The target is a helix-turn-helix domain-containing protein from Chroococcales.

Target sequence: MPKSLTTSEPNILRPEDFDPPLKRKEPSLPGYWTLKEIATELNISFRRVGYDITGYPQKNIEPSLKAFKVGPIFLVSDENALEYIKRYRERKKS

Starting antibody Fv, numbered sequentially along each chain: VH: EVQLQQSGPELVKPGASVKMSCKASGYTFTDKFMHWVKQKPGQGLEWIGYIFPKTGDTKYNEKFKGKATLTSDKSSSTAYMELSSLTSEDSAVYYCARGIPMDYWGQGTLVTVSA VL: DIVMTQSPATLSVTPGDRVSLSCRASQSVGKYLHWYRQKSHESPRLLIKYASELESGIPSRFSGSGSGSDFTLSINSVEPEDVGVYYCQNTYTQVITFGSGTKLEIK

A model of the two together, with the target as the first chain:
Amino acid sequence: MPKSLTTSEPNILRPEDFDPPLKRKEPSLPGYWTLKEIATELNISFRRVGYDITGYPQKNIEPSLKAFKVGPIFLVSDENALEYIKRYRERKKS
Amino acid sequence: EVQLQQSGPELVKPGASVKMSCKASGYTFTDKFMHWVKQKPGQGLEWIGYIFPKTGDTKYNEKFKGKATLTSDKSSSTAYMELSSLTSEDSAVYYCARGIPMDYWGQGTLVTVSA
Amino acid sequence: DIVMTQSPATLSVTPGDRVSLSCRASQSVGKYLHWYRQKSHESPRLLIKYASELESGIPSRFSGSGSGSDFTLSINSVEPEDVGVYYCQNTYTQVITFGSGTKLEIK
């Protein structure tokens, strides 16, 4: 099967695509994830999530998570948050 | 289309210094680390260090501290490496490479130290 | 520094062969292990990232496996264009290190 999704539509992750299931039941802001919500899904500190937004050169962490700053908080789009959670889970498996 | 264009070959005398450049295009220069990698003829790859253009932070392989100096210019999207006190051991191809892991590489800059 | 040991040093094969290249880390690097191919007179090219993720634009005959300290790059049917030197790379530790390389040749 050269492409299991044979359409021109992008491969967009949905909450139901996750195994184990996502913990978040209701978004704080529809369409977005907060750093705290993401951190909870991954069982890490929100500071650690923040390093993936800004980078942390001392630890070889390059920015990998696009976020929008609205006043004092960061919001991450559903698409970017779900991709980040998926990749983080995959890269932490042993 | 991401591109990293390195400066041309250098033929230099022992004891001199050389500064080479790596001009980036096709992406946001300040979002990615820029690495430098050494390869002597017929040999493997050796990591020199990186710079994070957003902050100017650098990290060096201890072997290259005092030998290599990494800088960047955000306005021109260009990373630089200066090698000092050149010896024949510094004759090599030097690559710039973007990101971690290094998903795009420059074409390399050949440095030949006449001995 | 973590030492990355690749074996074999040289591998001579016939087109169509399935091959496996080994990379062993002196300490666990989790999945922070990446593979590159360098063709003669060219820059290295990223093939596999995070042990098993195929880089965009790389043919599906390439695959990677392993975690921790033992890693394998597989080519399920070698083509003549696959000739070159293959390097593994650790990015887990403070010092980024490459393996010594495996040279792949066609008989």
């Amino acid at each position: 099967m050269p492409k299991s999704l044979t359409t021109s539509e992008p491969n967009i992750l949905r909450p139901e695509d996750f195994d184990p299931p996502l913990k978040r039941k209701e978004p704080s802001l529809p369409g977005y994830w907060t750093l705290k919500e993401i951190a909870t899904e991954l069982n890490i500190s929100f500071r650690r999530v923040g390093y993936d937004i800004t980078g942390y050169p001392q630890k070889n962490i390059e920015p990998s998570l696009k976020a929008f700053k609205v006043g004092p908080i960061f919001l991450v789009s559903d698409e970017n948050a779900l991709e980040y959670i998926k990749r983080y889970r995959e890269r932490k498996k042993s | 289309e991401v591109q990293l264009q390195q400066s041309g070959p250098e033929l230099v005398k022992p004891g001199a210094s050389v500064k080479m450049s790596c001009k980036a295009s096709g992406y946001t220069f300040t979002d990615k680390f820029m690495h430098w990698v050494k390869q002597k003829p017929g040999q493997g790859l050796e990591w020199i260090g990186y710079i994070f253009p957003k902050t100017g932070d650098t990290k060096y392989n201890e072997k290259f501290k005092g030998k290599a100096t990494l800088t960047s210019d955000k306005s021109s999207s260009t990373a630089y490496m200066e090698l000092s006190s050149l010896t024949s051991e510094d004759s090599a191809v030097y690559y710039c490479a973007r990101g971690i892991p290094m998903d795009y590489w420059g074409q390399g800059t050949l440095v030949t130290v006449s001995a | 520094d973590i030492v990355m040991t690749q074996s074999p040093a040289t591998l001579s094969v016939t087109p169509g062969d399935r091959v496996s290249l080994s990379c062993r880390a002196s300490q666990s690097v989790g999945k922070y292990l990446h593979w590159y191919r360098q063709k003669s007179h060219e820059s290295p090219r990223l093939l596999i990232k995070y042990a098993s993720e195929l880089e965009s634009g790389i043919p599906s005959r390439f695959s990677g496996s392993g975690s921790g300290s033992d890693f394998t790059l597989s080519i399920n049917s070698v083509e003549p264009e696959d000739v070159g030197v293959y390097y593994c790379q650790n990015t887990y530790t403070q010092v980024i290190t490459f393996g010594s390389g495996t040279k792949l040749e066609i008989k």

Every structure and binding effect described here comes from computational prediction, not from measurement.

## Round 1: VH G99N

VH G99 in CDR-H3 only grazes target E62, so what happens when it becomes asparagine? Predicted affinity decreases sharply, and the starting design remains the baseline. The variant has no reliable modelled placement on the target, perhaps because this position has no room for a side chain or needs glycine's backbone flexibility.

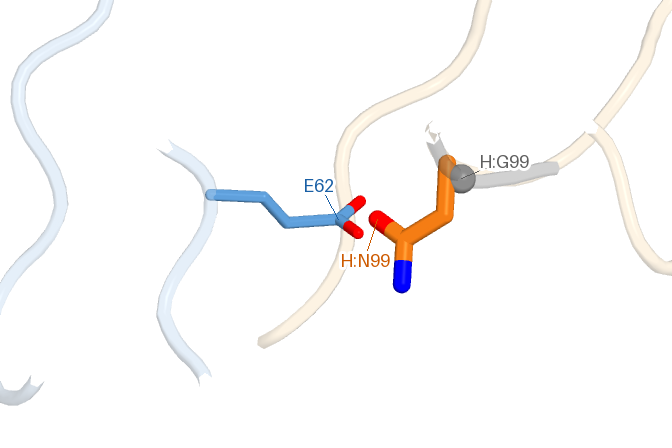
VH G99N overlaid on the starting pose near target E62, with the old residue gray, the new one orange and the target blue. These views use one predicted model apiece and draw its polar contacts as dashes; some don't hold up in repeat predictions, and the text doesn't count them.

## Round 2: VL Y32S

What does serine do in place of VL Y32, a CDR-L1 residue that brushes target K92? The swap is predicted to improve binding and joins the baseline. Serine makes no stable target contact, while VH K54 gains a hydrogen bond to the target T54 backbone and VH I100 stops packing against target E62. The benefit is probably indirect.

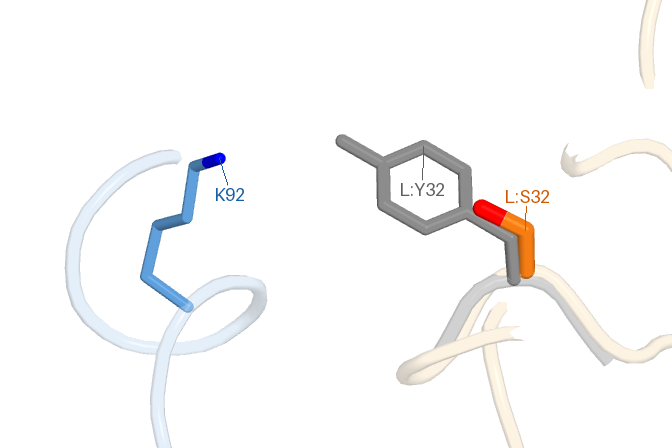
VL Y32S beside target K92.

## Round 3: VH Y50F

VH Y50 in CDR-H2 rests on target P57 and hydrogen-bonds to its backbone. What if phenylalanine replaces it, removing the hydroxyl? The result is a large predicted gain, and the swap is kept.

The ring stays on P57, and VH K59 gains hydrogen bonds to target N60 and the target Q58 backbone. VH K54, VL S67 and VL Q94 lose contacts with target T54, S94 and P57, respectively. Dropping the hydroxyl may let this target loop settle more favorably against CDR-H2.

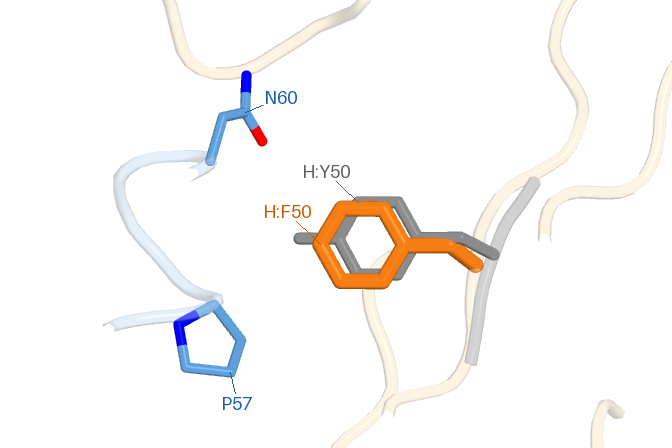
VH Y50F with target P57 and N60.

## Round 4: VL Y92A

How does the design respond when VL Y92 in CDR-L3, which scarcely reaches target N60, is trimmed to alanine? Predicted binding is essentially unchanged, so the baseline stands. Alanine has no lasting target contact, and VL K31 picks up packing against target K93. The ring appears to contribute little.

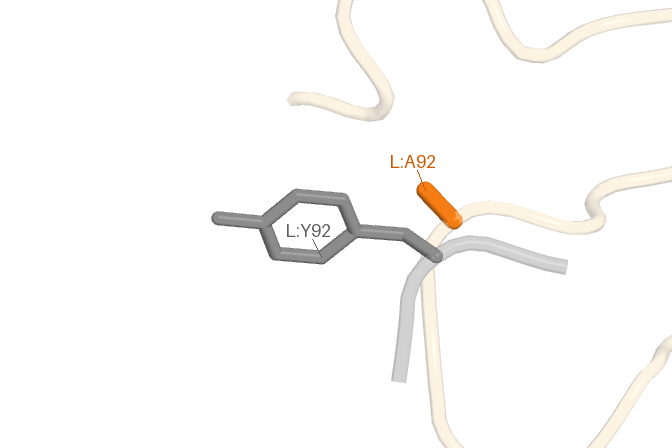
VL Y92A, with no target residue near enough to show.

## Round 5: VL E53Y

VL E53 in CDR-L2 forms a salt bridge with target R91. How does tyrosine compare? The modelled interaction gets weaker, and glutamate stays. Tyrosine trades the salt bridge for a hydrogen bond to the target E90 backbone, while VL K31 shifts from target E90 and R91 to S94. A neutral ring probably cannot replace the charge pairing with arginine.

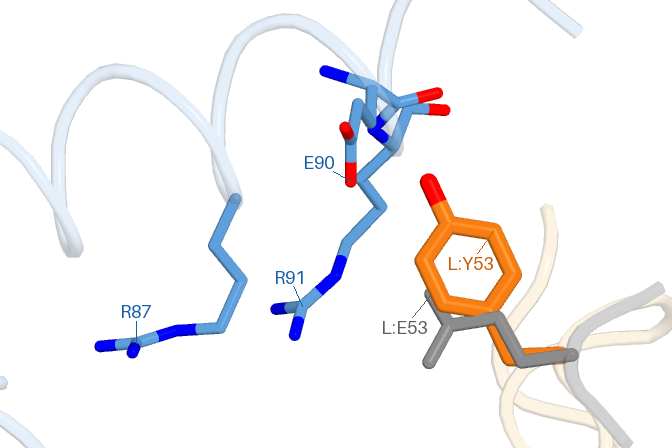
VL E53Y with target R87, E90 and R91.

## Round 6: VH I100V

What comes of valine at VH I100, the CDR-H3 residue that lies against target N60 and makes a backbone hydrogen bond to target E62? This brings a predicted loss and is set aside. The backbone bond survives and VL S67 gains contact with target S94, but the packing on N60 disappears. Valine, one carbon smaller, seems too short to reach it.

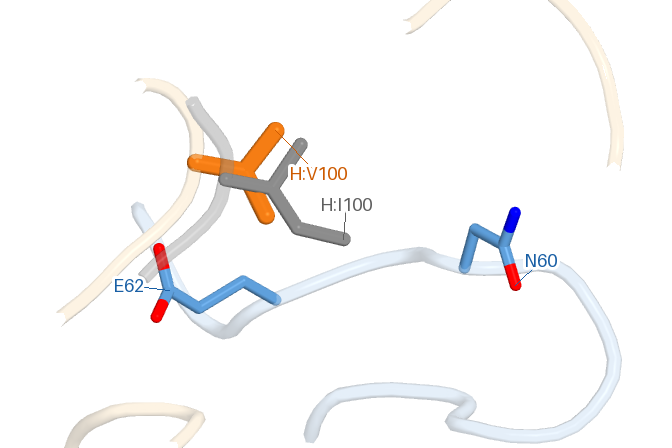
VH I100V with target N60 and E62.

## Round 7: VH F33N

VH F33 in CDR-H1 nestles among target P57, N60, I61 and E62, with a backbone hydrogen bond to E62. What does asparagine do here? It is predicted to impair binding severely and is not kept.

Of those partners, only E62 remains. VH K59 also loses its hydrogen bonds and VH K32 its packing, although VH T58 and VL Q94 gain contacts with target Q58. A small polar amide likely cannot cover the loop as the broad ring does.

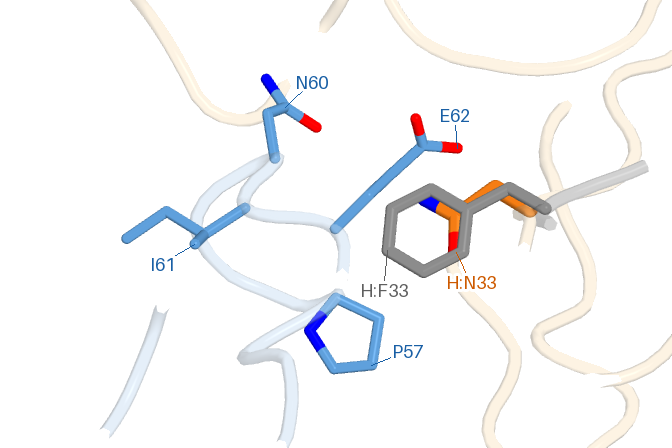
VH F33N among target P57, N60, I61 and E62.

## Round 8: VH D57E

Does it matter if VH D57, which sits against target P57 from CDR-H2, is lengthened to glutamate? Predicted affinity increases, and the swap enters the baseline. Glutamate keeps the same charge and touches the same proline, so the contacts do not explain the gain.

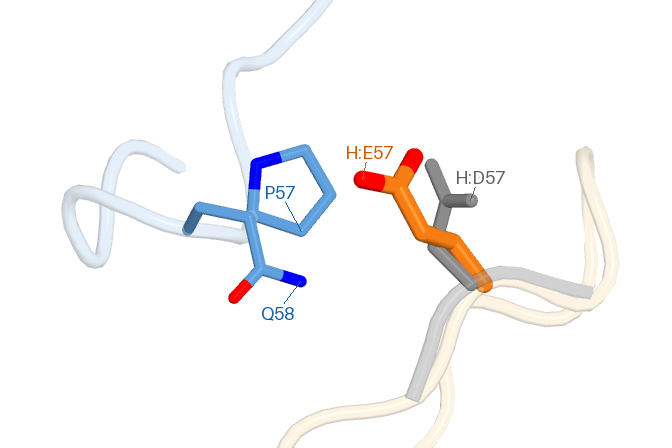
VH D57E beside target P57 and Q58.

## Round 9: VH G99I

What about hydrophobic isoleucine at VH G99, still in marginal contact with target E62? The predicted loss is large, and glycine stays. Again the complex cannot be modelled with confidence. Since polar and nonpolar replacements fare alike, the likely constraint is space or backbone shape.

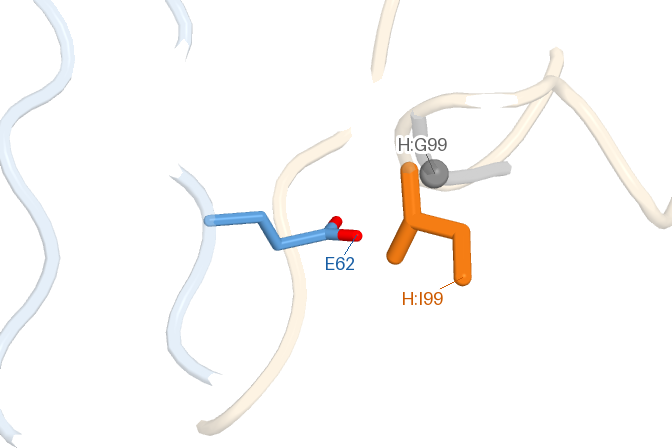
VH G99I overlaid on the baseline pose near target E62.

## Round 10: VH F52W

VH F52 in CDR-H2 leans on target P57 and P63. What does the larger ring of tryptophan change? The modelled interaction is about as strong as before, and the baseline keeps phenylalanine. Tryptophan retains both prolines and also reaches target G55, suggesting that either aromatic ring supplies the packing that matters.

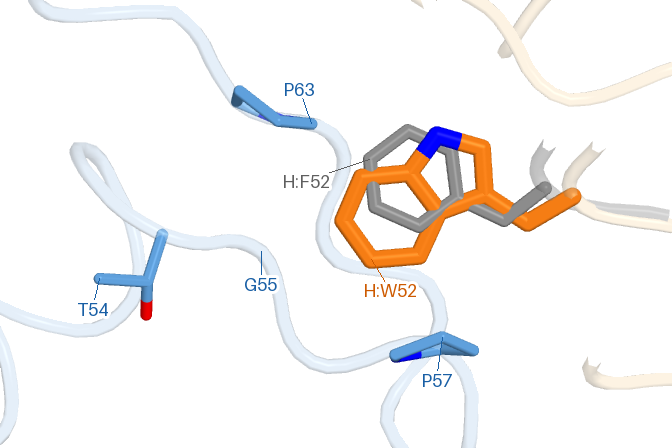
VH F52W with target T54, G55, P57 and P63.

## Round 11: VL Q94Y

How does tyrosine fare at VL Q94, a CDR-L3 residue with a backbone hydrogen bond to target N60? Predicted affinity decreases steeply, and the swap is dropped. Tyrosine loses that bond and only skims target Q58, K59 and N60, while VL K31 loses its bond to the target K93 backbone. The bulky ring may push the loops out of alignment.

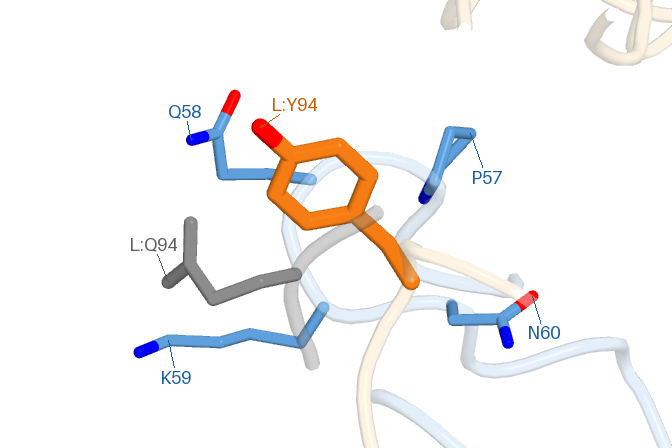
VL Q94Y with target P57, Q58, K59 and N60.

## Round 12: VL I96V

VL I96 in CDR-L3 presses against target N60. What follows from shortening it to valine? The modelled interaction gets much weaker, so isoleucine remains. Valine has no consistent contact with the target, and VL T91 loses its backbone hydrogen bond to N60. The extra carbon of isoleucine plausibly helps hold N60 in position for that bond.

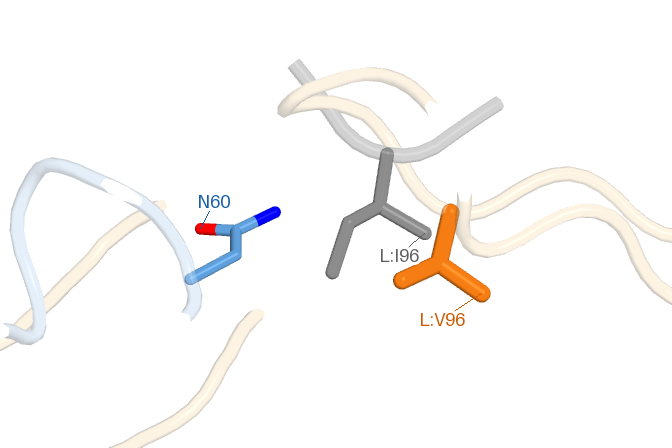
VL I96V beside target N60.

## Round 13: VL Y50R

What if VL Y50 in CDR-L2, which lies along target R91, becomes arginine? The swap is predicted to impair binding and is left out. Arginine still packs against R91 but brings like charges together, probably at a cost. VL K31 also gives up its contacts with target R91 and K93, bonding instead to the target S94 backbone.

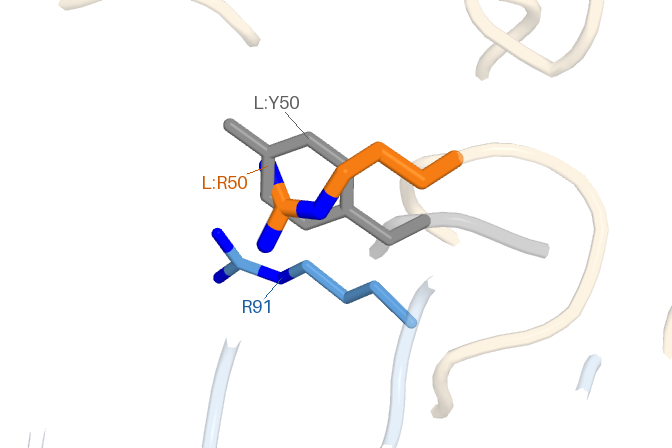
VL Y50R beside target R91.

## Round 14: VL Y50W

And what if tryptophan takes the place of VL Y50 against target R91? A large predicted loss follows, and tyrosine stays. Tryptophan touches both target R91 and K93, yet VL K31 loses its hydrogen bond to the K93 backbone. Both replacements break that bond, so tyrosine may fit against R91 without disturbing the lysine.

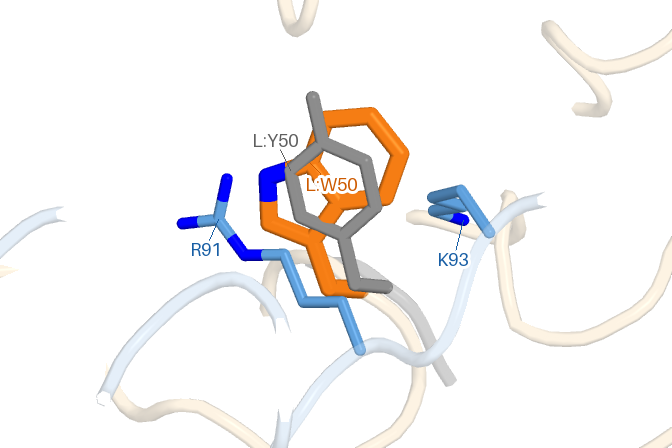
VL Y50W with target R91 and K93.

## Round 15: VL K31Q

VL K31 in CDR-L1 contacts target R91 and hydrogen-bonds to the target K93 backbone. What is the effect of glutamine? Predicted affinity decreases greatly, and the baseline holds. Glutamine makes only glancing contact with target E90 through K93. Lysine's reach and charged tip probably suit the backbone carbonyls at this end of the target.

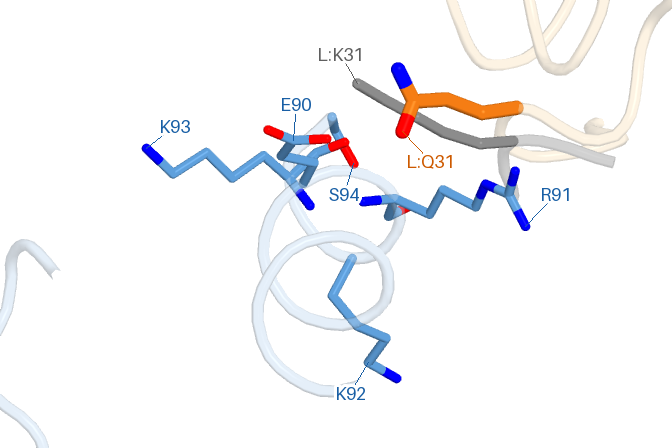
VL K31Q with target E90, R91, K92, K93 and S94.

## Round 16: VH F50L

How does leucine compare with VH F50, which rests on target P57? Predicted binding stays about level, and phenylalanine is retained. Leucine only brushes target P57 and N60, while VH K59 adds a hydrogen bond to the P57 backbone. This suggests that a nonpolar side chain suffices here, with or without a ring.

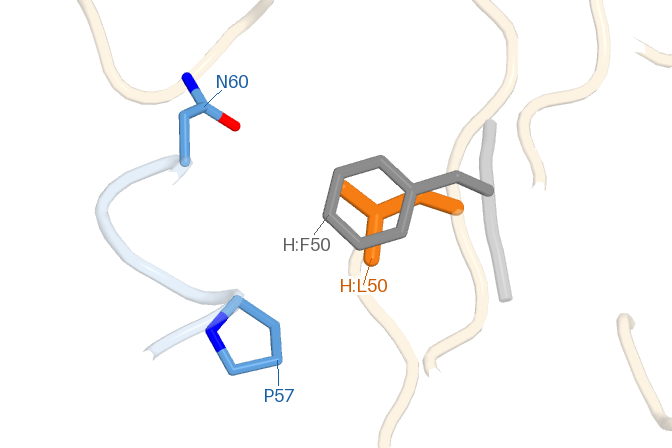
VH F50L with target P57 and N60.

## What the predictions favor

The best design carries VH Y50F/D57E and VL Y32S. Its complex is modelled with confidence, and it is predicted to bind far more strongly than the starting antibody.

Final sequence: VH: EVQLQQSGPELVKPGASVKMSCKASGYTFTDKFMHWVKQKPGQGLEWIGFIFPKTGETKYNEKFKGKATLTSDKSSSTAYMELSSLTSEDSAVYYCARGIPMDYWGQGTLVTVSA VL: DIVMTQSPATLSVTPGDRVSLSCRASQSVGKSLHWYRQKSHESPRLLIKYASELESGIPSRFSGSGSGSDFTLSINSVEPEDVGVYYCQNTYTQVITFGSGTKLEIK

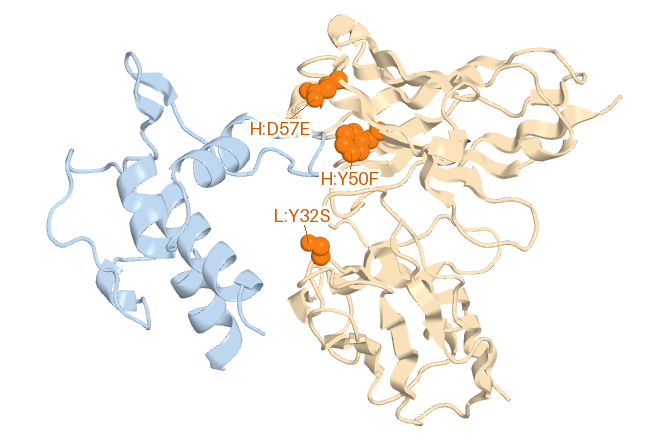
The final complex, with the target pale blue, the binder pale orange and the side chains changed by VH Y50F/D57E and VL Y32S as orange spheres.

Around the target loop from P57 to P63, the predictions favor close nonpolar packing supported by hydrogen bonds. That means phenylalanine at VH 33, an aromatic ring at VH 52, phenylalanine or leucine over tyrosine at VH 50, and glutamate over aspartate at VH 57. Target N60 is a focal point, with VH I100 and VL I96 packed against it and hydrogen bonds from VH K59, VL T91 and VL Q94.

Near target R91 and K93, they favor a negative charge at VL 53, tyrosine at VL 50 and lysine at VL 31. Marginal tyrosines appear dispensable, with serine preferred at VL 32 and alanine tolerated at VL 92.

The predictions argue against adding a side chain at VH G99, shortening either isoleucine, replacing the VH F33 ring with a small amide, putting a bulky ring at VL 94, removing the charge from VL K31 or VL E53, and placing arginine or tryptophan at VL 50.